The target is small nuclear ribonucleoprotein Sm D2 from Pentapetalae.

Target sequence: MEEDVPVLINCRNIKKLFGHVRAFDRHCNMVLENVNEMWTETPKTGKGKKKAQPVNKDRVISKMFLRGDSVIIVLRNPK

Starting antibody Fv, with heavy (HC) and light (LC) chains each numbered sequentially: VH: QVQLQQSGDDLVKPGASVKLSCKASGYNFRYAFIDWIKQRPGQGLEWIGRILPIIDMVYYNEIFKGKATLTVDISSSTAYIQLSSLSSEDSAVYFCARDSRTTLFAKYWGQGTSVTVSS VL: DIQMTQSPASLSASVGETVTITCRTSGDIDKYLAWYQQKQGKSPQLLVYNADKLADGVPSRFSGSGSVTQYTLKISSLQPEDFGNYYCQHYYESPRTFGGGTKVEIK

Modelled complex:
Amino acid sequence: MEEDVPVLINCRNIKKLFGHVRAFDRHCNMVLENVNEMWTETPKTGKGKKKAQPVNKDRVISKMFLRGDSVIIVLRNPK
Amino acid sequence: QVQLQQSGDDLVKPGASVKLSCKASGYNFRYAFIDWIKQRPGQGLEWIGRILPIIDMVYYNEIFKGKATLTVDISSSTAYIQLSSLSSEDSAVYFCARDSRTTLFAKYWGQGTSVTVSS
Amino acid sequence: DIQMTQSPASLSASVGETVTITCRTSGDIDKYLAWYQQKQGKSPQLLVYNADKLADGVPSRFSGSGSVTQYTLKISSLQPEDFGNYYCQHYYESPRTFGGGTKVEIK
């Protein structure tokens, strides 16, 4: 298995994971490394005078276990 | 060999816009973040934002929203930063940098592009 | 946003001395911290990543340490080529931020 190409994973909690798969099983449980966890937040309006703009957020996770039941789609090499 | 080649220095007038480029080679451009960093003369480093080319996802430092726009052209392996409504505070060296394949910090840096805003 | 407070802003030391630069963070960054060296007129160069891992080709007299909200860069046996500016940066989350920098001058 070639471990150099990262994958993009859409998860059920609307977050995306961008990282490298180190291990997986037939139920799509995975061990991921060097993961960028990505999501978008819309800040709640304070006084209601101006609409909040969406903000892209991310967080780094060095190593994680991902349960297969959390996965919607895995994109390895989108064309 | 990973290389980031930035466009040449610019002298621009206040109120104008400028678009700087960062051409990448030596790796698959779409799979790595490109960060942009500002440094005013004699000052420290400021993180402007980063872009992930494969999904065209941009992350901005709040203080640069409205000032900077990050884009990419995957077919030419080039990242861009557009700076709008230029003022003297925008005079700086602008670096692009690419994260490590196995870590998410800036390992490879371009040579920098100097932007000078003069009246 | 996580802010980085770097100290000292400048220091002078003799060749052979040991110097320490500190970076405090406003929130826990879980060791997702890098140290960079920047010589005048040049791009920053990576020294340390993940708080305590030396980048390839960096002399062993450089070392990083720390956790949670306090991190240090130590330069043992300071050499003439070590003068320049040093910056910490976290990459735990967006936005990334840099410390204010430390200018190291050789006496």
């Amino acid at each position: 298995m070639e471990e150099d190409v990262p994958v993009l994973i859409n998860c059920r909690n609307i977050k995306k994971l961008f990282g490298h798969v180190r291990a997986f099983d037939r139920h799509c449980n995975m061990v991921l490394e060097n993961v960028n966890e990505m999501w978008t937040e819309t800040p709640k309006t304070g006084k209601g005078k101006k609409k909040a703009q969406p903000v892209n957020k991310d967080r780094v996770i060095s190593k994680m276990f991902l349960r297969g039941d959390s996965v919607i789609i895995v994109l390895r090499n989108p064309k | 060999q990973v290389q980031l080649q930035q466009s040449g220095d610019d002298l621009v007038k206040p109120g104008a816009s400028v678009k700087l480029s960062c051409k990448a080679s030596g790796y698959n451009f779409r799979y790595a973040f490109i960060d942009w960093i500002k440094q005013r003369p004699g000052q420290g480093l400021e993180w402007i934002g980063r872009i992930l080319p494969i999904i065209d996802m941009v992350y901005y430092n709040e203080i640069f929203k409205g000032k900077a726009t990050l884009t990419v052209d995957i077919s030419s392996s080039t990242a861009y930063i557009q700076l709008s409504s230029l003022s003297s505070e925008d005079s700086a060296v602008y670096f692009c940098a690419r994260d490590s394949r196995t870590t998410l910090f800036a390992k490879y840096w371009g040579q920098g592009t100097s932007v000078t805003v003069s009246s | 946003d996580i802010q980085m407070t770097q100290s000292p802003a400048s220091l002078s030391a003799s060749v052979g001395e040991t110097v320490t630069i500190t970076c405090r963070t406003s929130g826990d960054i879980d060791k997702y911290l890098a140290w960079y060296q920047q010589k005048q007129g040049k791009s920053p160069q990576l020294l340390v990543y993940n708080a305590d891992k030396l980048a390839d080709g960096v002399p062993s007299r450089f070392s990083g340490s720390g956790s949670v909200t306090q991190y240090t860069l130590k330069i043992s046996s300071l050499q003439p080529e070590d003068f320049g500016n040093y910056y910490c940066q976290h990459y735990y989350e967006s936005p990334r931020t840099f410390g204010g920098g430390t200018k190291v001058e050789i006496k």

All structures, and all judgments of whether a change helps, harms or spares binding, are computed rather than measured.

Once HC F33Y, I54F and Y59F are introduced, the predicted interaction with the target strengthens. In CDR-H1, HC Y33 still lies against target N36 and adds a hydrogen bond to it. In CDR-H2, HC F54 reaches target L8 as well as F18 and P78, a nonpolar patch that plausibly suits a larger ring. HC F59 covers target M38, N56, K57 and D58, as the tyrosine did. The gain comes despite lost salt bridges from HC R50 to target D58 and HC R101 to target D4, and cannot be assigned to one change. This mutant becomes the baseline.

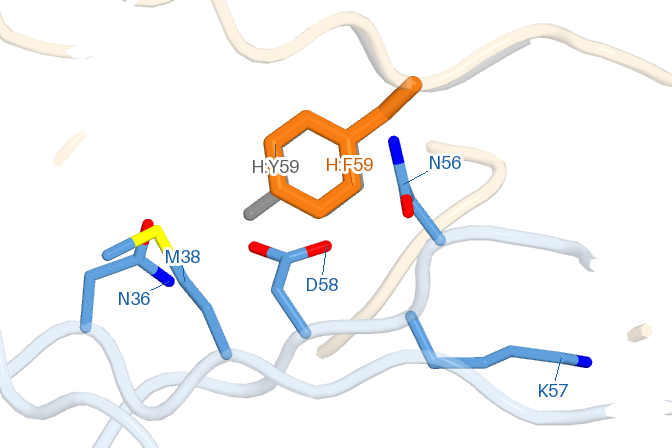
HC Y59F with target M38 and N56 to D58, showing the old side chain in gray, the new one in orange and target residues in blue. In every panel, a dashed line is a polar contact in that particular model; the text follows the consensus of the predictions, so the two can differ.

In the mutant carrying HC F54K with LC Y91K and S94R, the modelled interaction is weakened, and the baseline stands. HC K54 only grazes the nonpolar patch. In CDR-L3, LC R94 trades serine's hydrogen bonds with target D58 for one to the N56 backbone and brings a positive charge near target K57. Either change could be costly, whereas LC position 91 has little contact before or after.

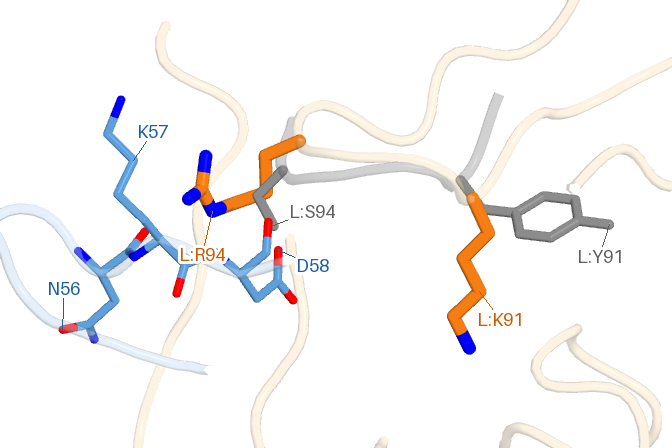
LC S94R and Y91K with target N56, K57 and D58.

The mutant combining HC R101H and T102R with LC E93R is compared with the baseline, and its predicted binding is better. Both CDR-H3 residues previously made only marginal contact. HC H101 now rests against target P6 and H20 and hydrogen-bonds to the latter, while HC R102 forms a salt bridge with target D4 and a main-chain hydrogen bond to N34. LC position 93 contacts target R59 with either charge, so the CDR-H3 pair is the likelier source of the gain. All three changes are carried forward.

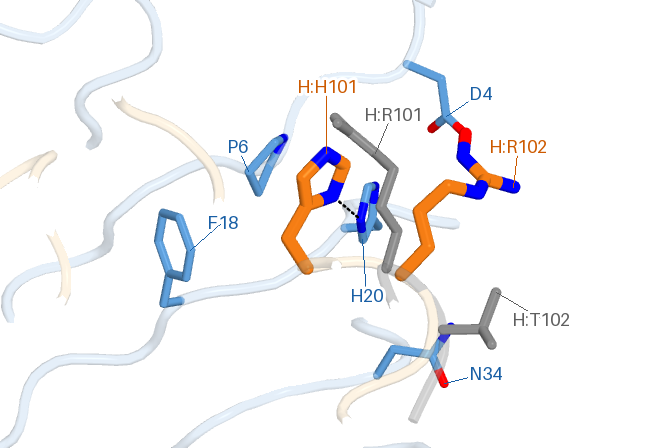
HC R101H and T102R with target D4, P6, F18, H20 and N34.

Taken alone, HC Y31N may well bind the target more tightly than the baseline, according to the prediction. The CDR-H1 tyrosine lay against target V5, P6 and P78 and hydrogen-bonded to the R76 backbone. Asparagine keeps the P6 contact and bonds to target N77 and the P78 backbone, and nearby HC N28 also gains a bond to that backbone. A small amide appears to fit this C-terminal loop better than a bulky ring. The change joins the baseline.

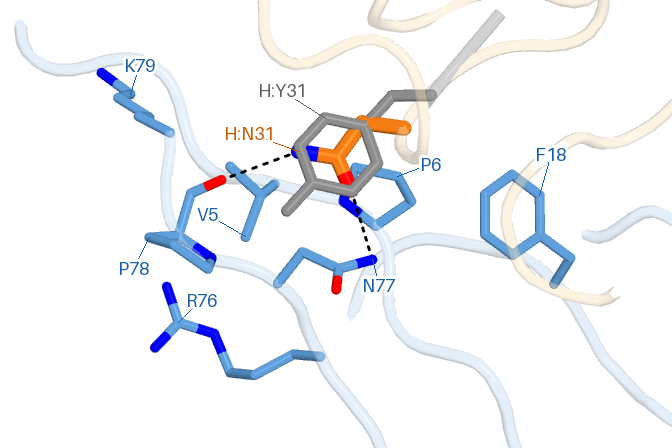
HC Y31N with target V5, P6, F18 and R76 to K79.

With LC R93N introduced, the predicted interaction persists essentially unaltered. Asparagine lies against target R59 just as arginine does, which suggests that this CDR-L3 contact needs neither a long side chain nor a positive charge. The baseline keeps LC R93.

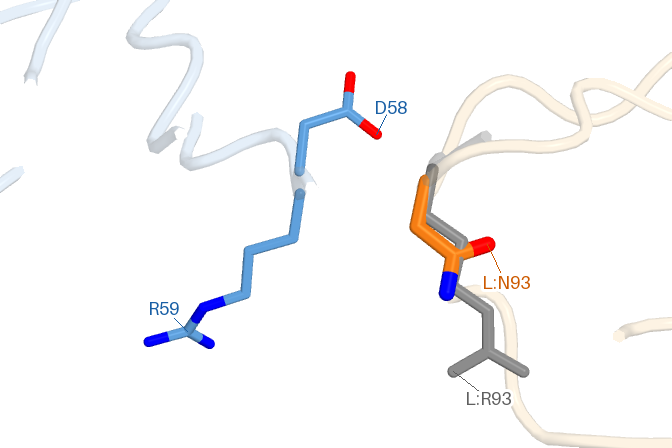
LC R93N with target D58 and R59.

In the mutant with HC F54I, LC Y91S and LC R93Y, the computed interaction is weakened. HC F54 sits against target L8, F18, L75 and N77 in the baseline, but isoleucine just brushes L8, and several CDR-H1 contacts also lapse. The two LC positions keep much the same contacts. The missing ring is therefore the most plausible cause, and nonpolar character alone seems insufficient here. The changes are dropped.

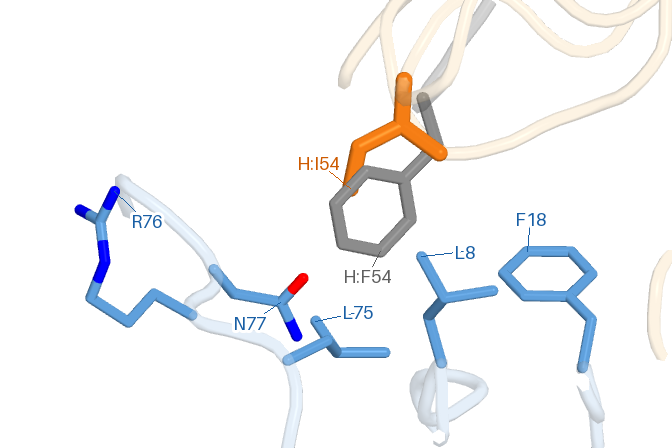
HC F54I with target L8, F18 and L75 to N77.

Set against the baseline, the mutant with HC I55T, HC L104H and LC S94N is predicted to bind worse and is not kept. HC T55 holds on to target L8 but loses K16. LC N94 retains main-chain bonding to target D58 but lacks serine's side-chain bond. In CDR-H3, HC H104 adds contacts with target N34 and N36 to the one with V60, including a hydrogen bond to the N34 backbone. These additions apparently fail to offset the losses, which include the contacts of HC Y33 with target F18 and M38.

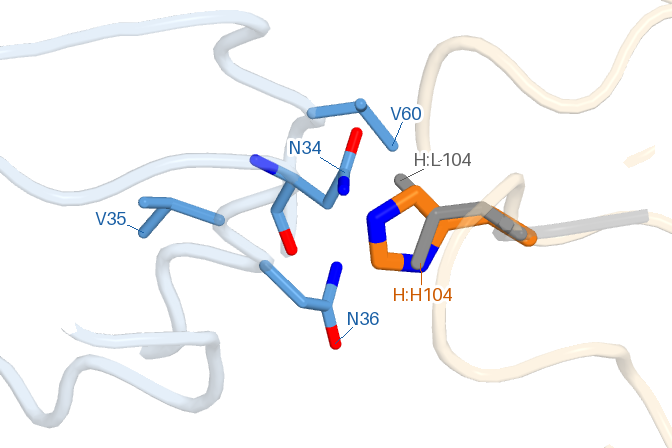
HC L104H with target N34 to N36 and V60.

Taken together, HC R30K, LC Y91K and LC Y92R may well leave predicted binding about as tight as the baseline's. HC K30 touches target N77 as arginine did, and LC K91 remains peripheral. LC R92 preserves the backbone-to-backbone hydrogen bond with target V60 and adds another to the V60 backbone, perhaps balancing the like charge it places near target R59. The baseline is unchanged.

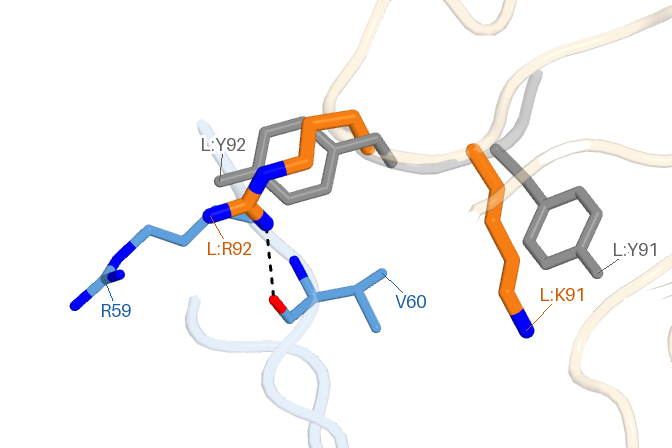
LC Y92R and Y91K with target R59 and V60.

Once HC N28D, R50Y and F54R are introduced, the predicted interaction weakens sharply. HC D28 loses the hydrogen bond to the target P78 backbone, as expected of a carboxylate that cannot donate one. HC R54 bonds to the target R76 backbone but gives up the phenylalanine's packing. HC Y50 gains hydrogen bonds to target N36 and D58, yet the combination suggests that new polar contacts are a poor exchange for covering the nonpolar patch. The mutant is discarded.

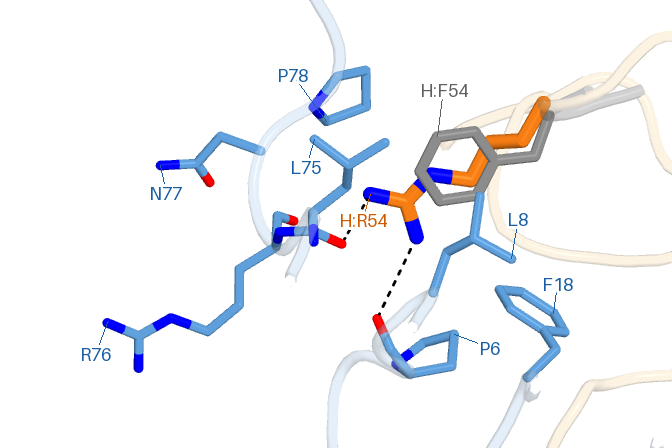
HC F54R with target P6, L8, F18 and L75 to P78.

In the HC N31W, F59S and R102N mutant, the modelled interaction is greatly weakened, and the baseline is retained. HC W31 spreads across target V7, L8, F18 and L75 to P78 but makes neither of asparagine's hydrogen bonds. HC S59 is too short to cover the strand surface around target M38 and N56 to D58. HC N102 loses both the salt bridge to target D4 and the bond to N34. Broad contact at one site does not make up for these losses.

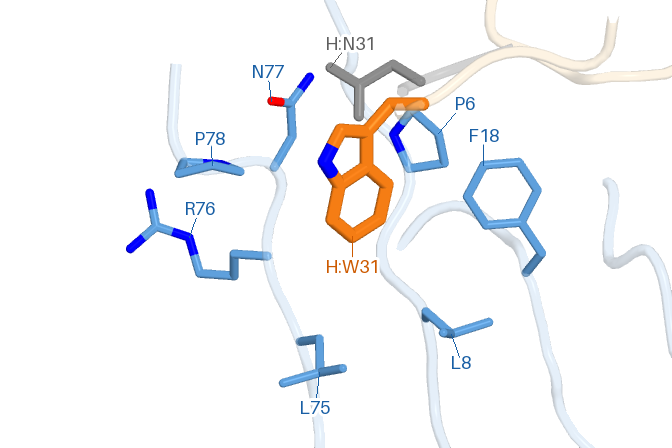
HC N31W with target P6, L8, F18 and L75 to P78.

The mutant with HC I55G, LC Y92M and LC R96K is predicted to bind worse than the baseline and is set aside. Glycine removes the side chain that met target L8 and K16, and may also loosen CDR-H2. LC K96 keeps its charge but loses the salt bridge to target D58, perhaps because it lacks arginine's reach and geometry. LC M92 preserves the main-chain bond with target V60, making the other two changes the likelier causes.

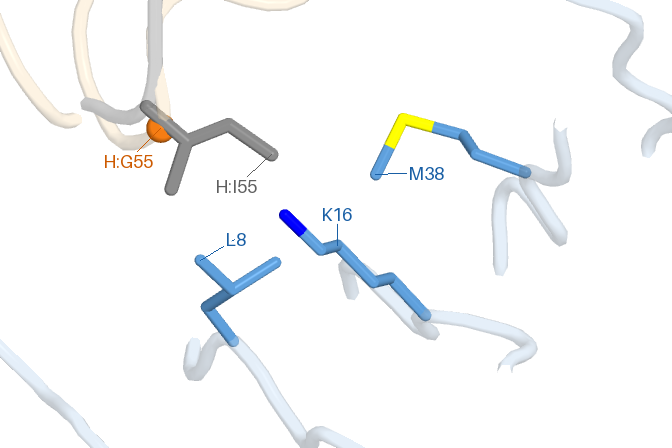
HC I55G with target L8, K16 and M38.

In combination, HC N31Y, R50N and F59Q may well give much weaker predicted binding than the baseline. The restored HC Y31 hydrogen-bonds to target N77 and P78, as asparagine does, but the bond from HC N28 to P78 disappears. Asparagine's earlier advantage may thus lie in how it accommodates its neighbors. HC N50 has no stable contact, where arginine had little. HC Q59 bonds to target D58 but leaves M38 and K57, again exchanging ring packing for polar contacts. None is adopted.

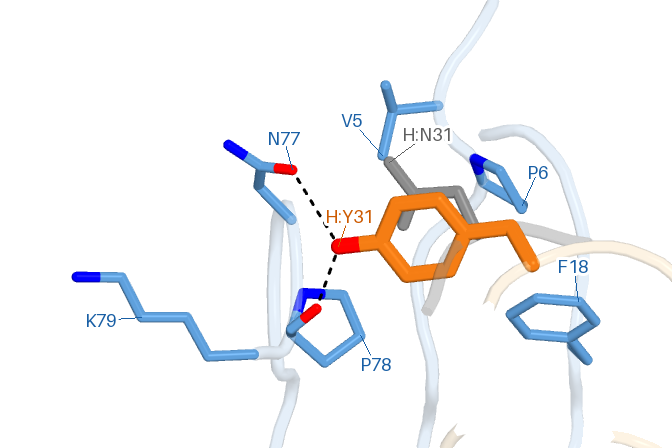
HC N31Y with target V5, P6, F18 and N77 to K79.

With HC V58S introduced, the predicted interaction stays about the same. This CDR-H2 position hydrogen-bonds to target N56 through its main chain, which serine does as readily as valine. The baseline keeps valine.

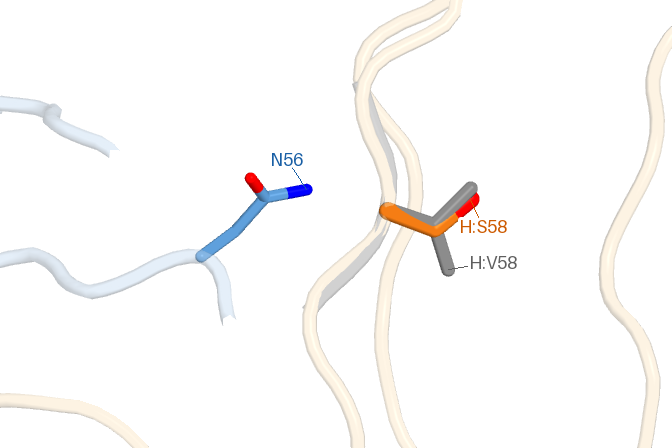
HC V58S with target N56.

In the mutant with HC N31K, LC Y92L and LC R93D, the computed interaction is weakened. HC K31 bonds to the target P6 and R76 backbones instead of N77 and P78, and HC N28 again loses its bond. LC L92 and D93 keep the existing contacts with target V60 and R59, and the aspartate forms no salt bridge. The rearranged CDR-H1 network is the most apparent explanation. The baseline stands.

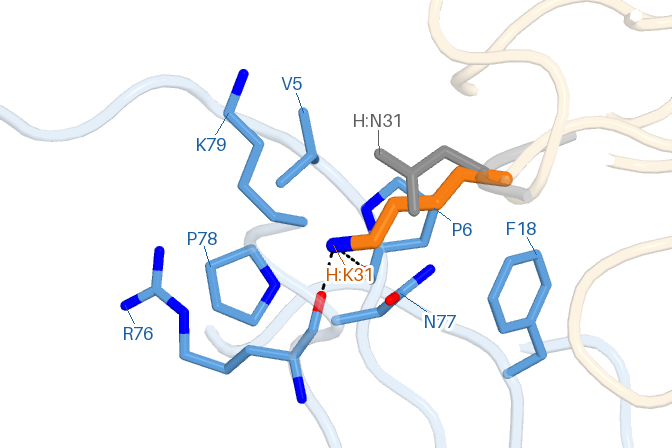
HC N31K with target V5, P6, F18 and R76 to K79.

HC V58I, assessed against the baseline, has roughly equivalent predicted binding and is not carried forward. The main-chain bond to target N56 persists. As with serine, the side chain seems to matter little.

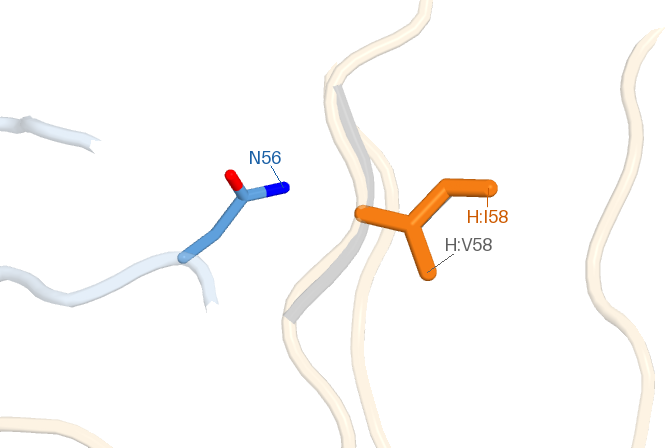
HC V58I with target N56.

Taken together, HC Y33S, F59H and R102Y may well reduce predicted binding substantially. HC S33 loses all stable contact, where tyrosine met target F18, N36 and M38. HC Y102 lies against target P6 and F18 but forfeits the salt bridge to D4 and the bond to N34. HC H59 keeps the phenylalanine's contacts and adds a bond to the target K57 backbone, so the contacts point mainly to the other two changes. The baseline is retained.

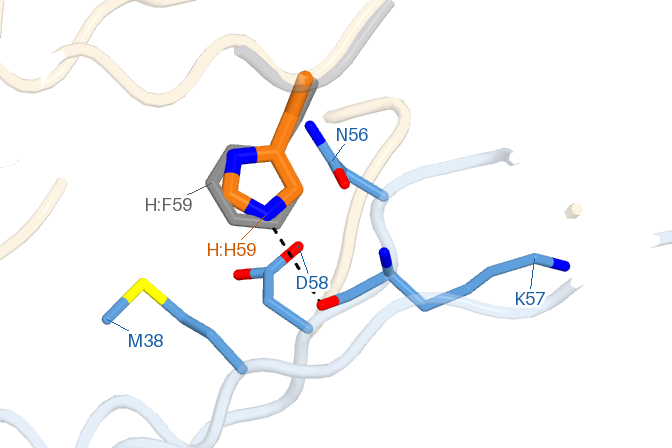
HC F59H with target M38 and N56 to D58.

Once HC R30Y, HC F59I and LC Y32F are introduced, the predicted interaction weakens markedly. HC Y30 shifts contact from target N77 to P78, and both HC N28 and N31 lose their bonds to the P78 backbone. HC I59 no longer reaches target M38. In CDR-L1, LC F32 stays against target V60 but lacks the hydroxyl that bonded to the S62 backbone. Each loss may contribute, and the mutant is not kept.

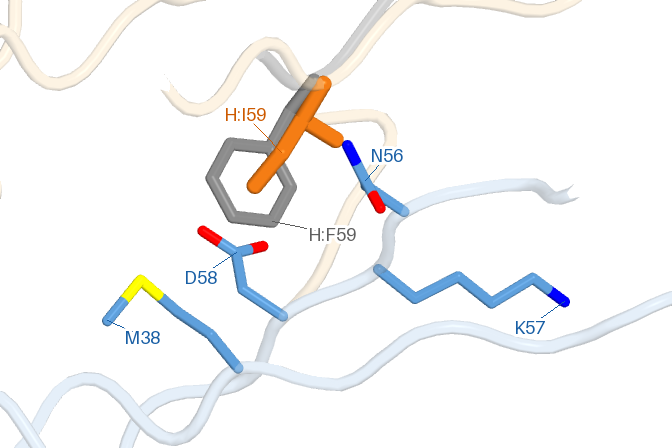
HC F59I with target M38 and N56 to D58.

The best design overall is the baseline established by HC Y31N, and it is predicted to bind far better than the starting Fv, with a confidently modelled interface. It carries HC Y31N, F33Y, I54F, Y59F, R101H and T102R, together with LC E93R.

Final design: VH: QVQLQQSGDDLVKPGASVKLSCKASGYNFRNAYIDWIKQRPGQGLEWIGRILPFIDMVFYNEIFKGKATLTVDISSSTAYIQLSSLSSEDSAVYFCARDSHRTLFAKYWGQGTSVTVSS VL: DIQMTQSPASLSASVGETVTITCRTSGDIDKYLAWYQQKQGKSPQLLVYNADKLADGVPSRFSGSGSVTQYTLKISSLQPEDFGNYYCQHYYRSPRTFGGGTKVEIK

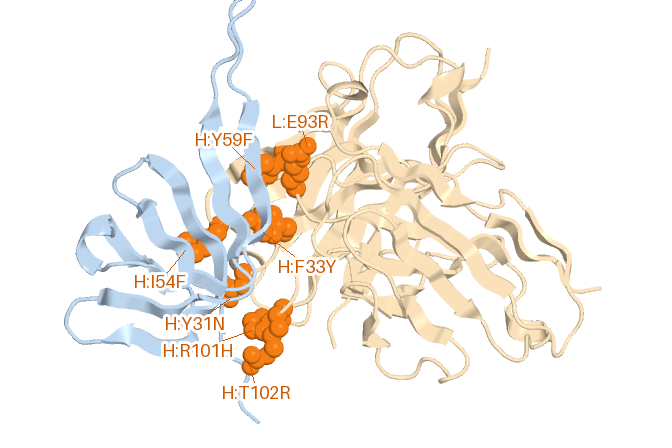
The final complex, with the target in pale blue, the binder in pale orange and side chains that differ from the start as orange spheres.

The predictions favor aromatic coverage of the target's strands: phenylalanine at HC 54 against target L8, F18 and L75, phenylalanine at HC 59 over target M38 and N56 to D58, and tyrosine at HC 33 over target F18, N36 and M38. Isoleucine at HC 55 extends the nonpolar contact. Around this core they favor specific polar partners, namely asparagines at HC 28 and 31 for the target's C-terminal loop, histidine at HC 101 and arginine at HC 102 near target D4, LC S94 and R96 for target D58, and the LC Y32 hydroxyl for target S62. Most of these preferences are inferred from combined changes, and only asparagine over tyrosine at HC 31 is isolated as a gain.

HC 58 and LC 93 tolerate the single substitutions tried, and LC 92 keeps its main-chain bond with varied side chains. The predictions argue against shrinking the core rings or replacing them with charged or aliphatic residues, against long or bulky side chains at HC 31, and against giving up the salt bridges to target D4 and D58 in the final design.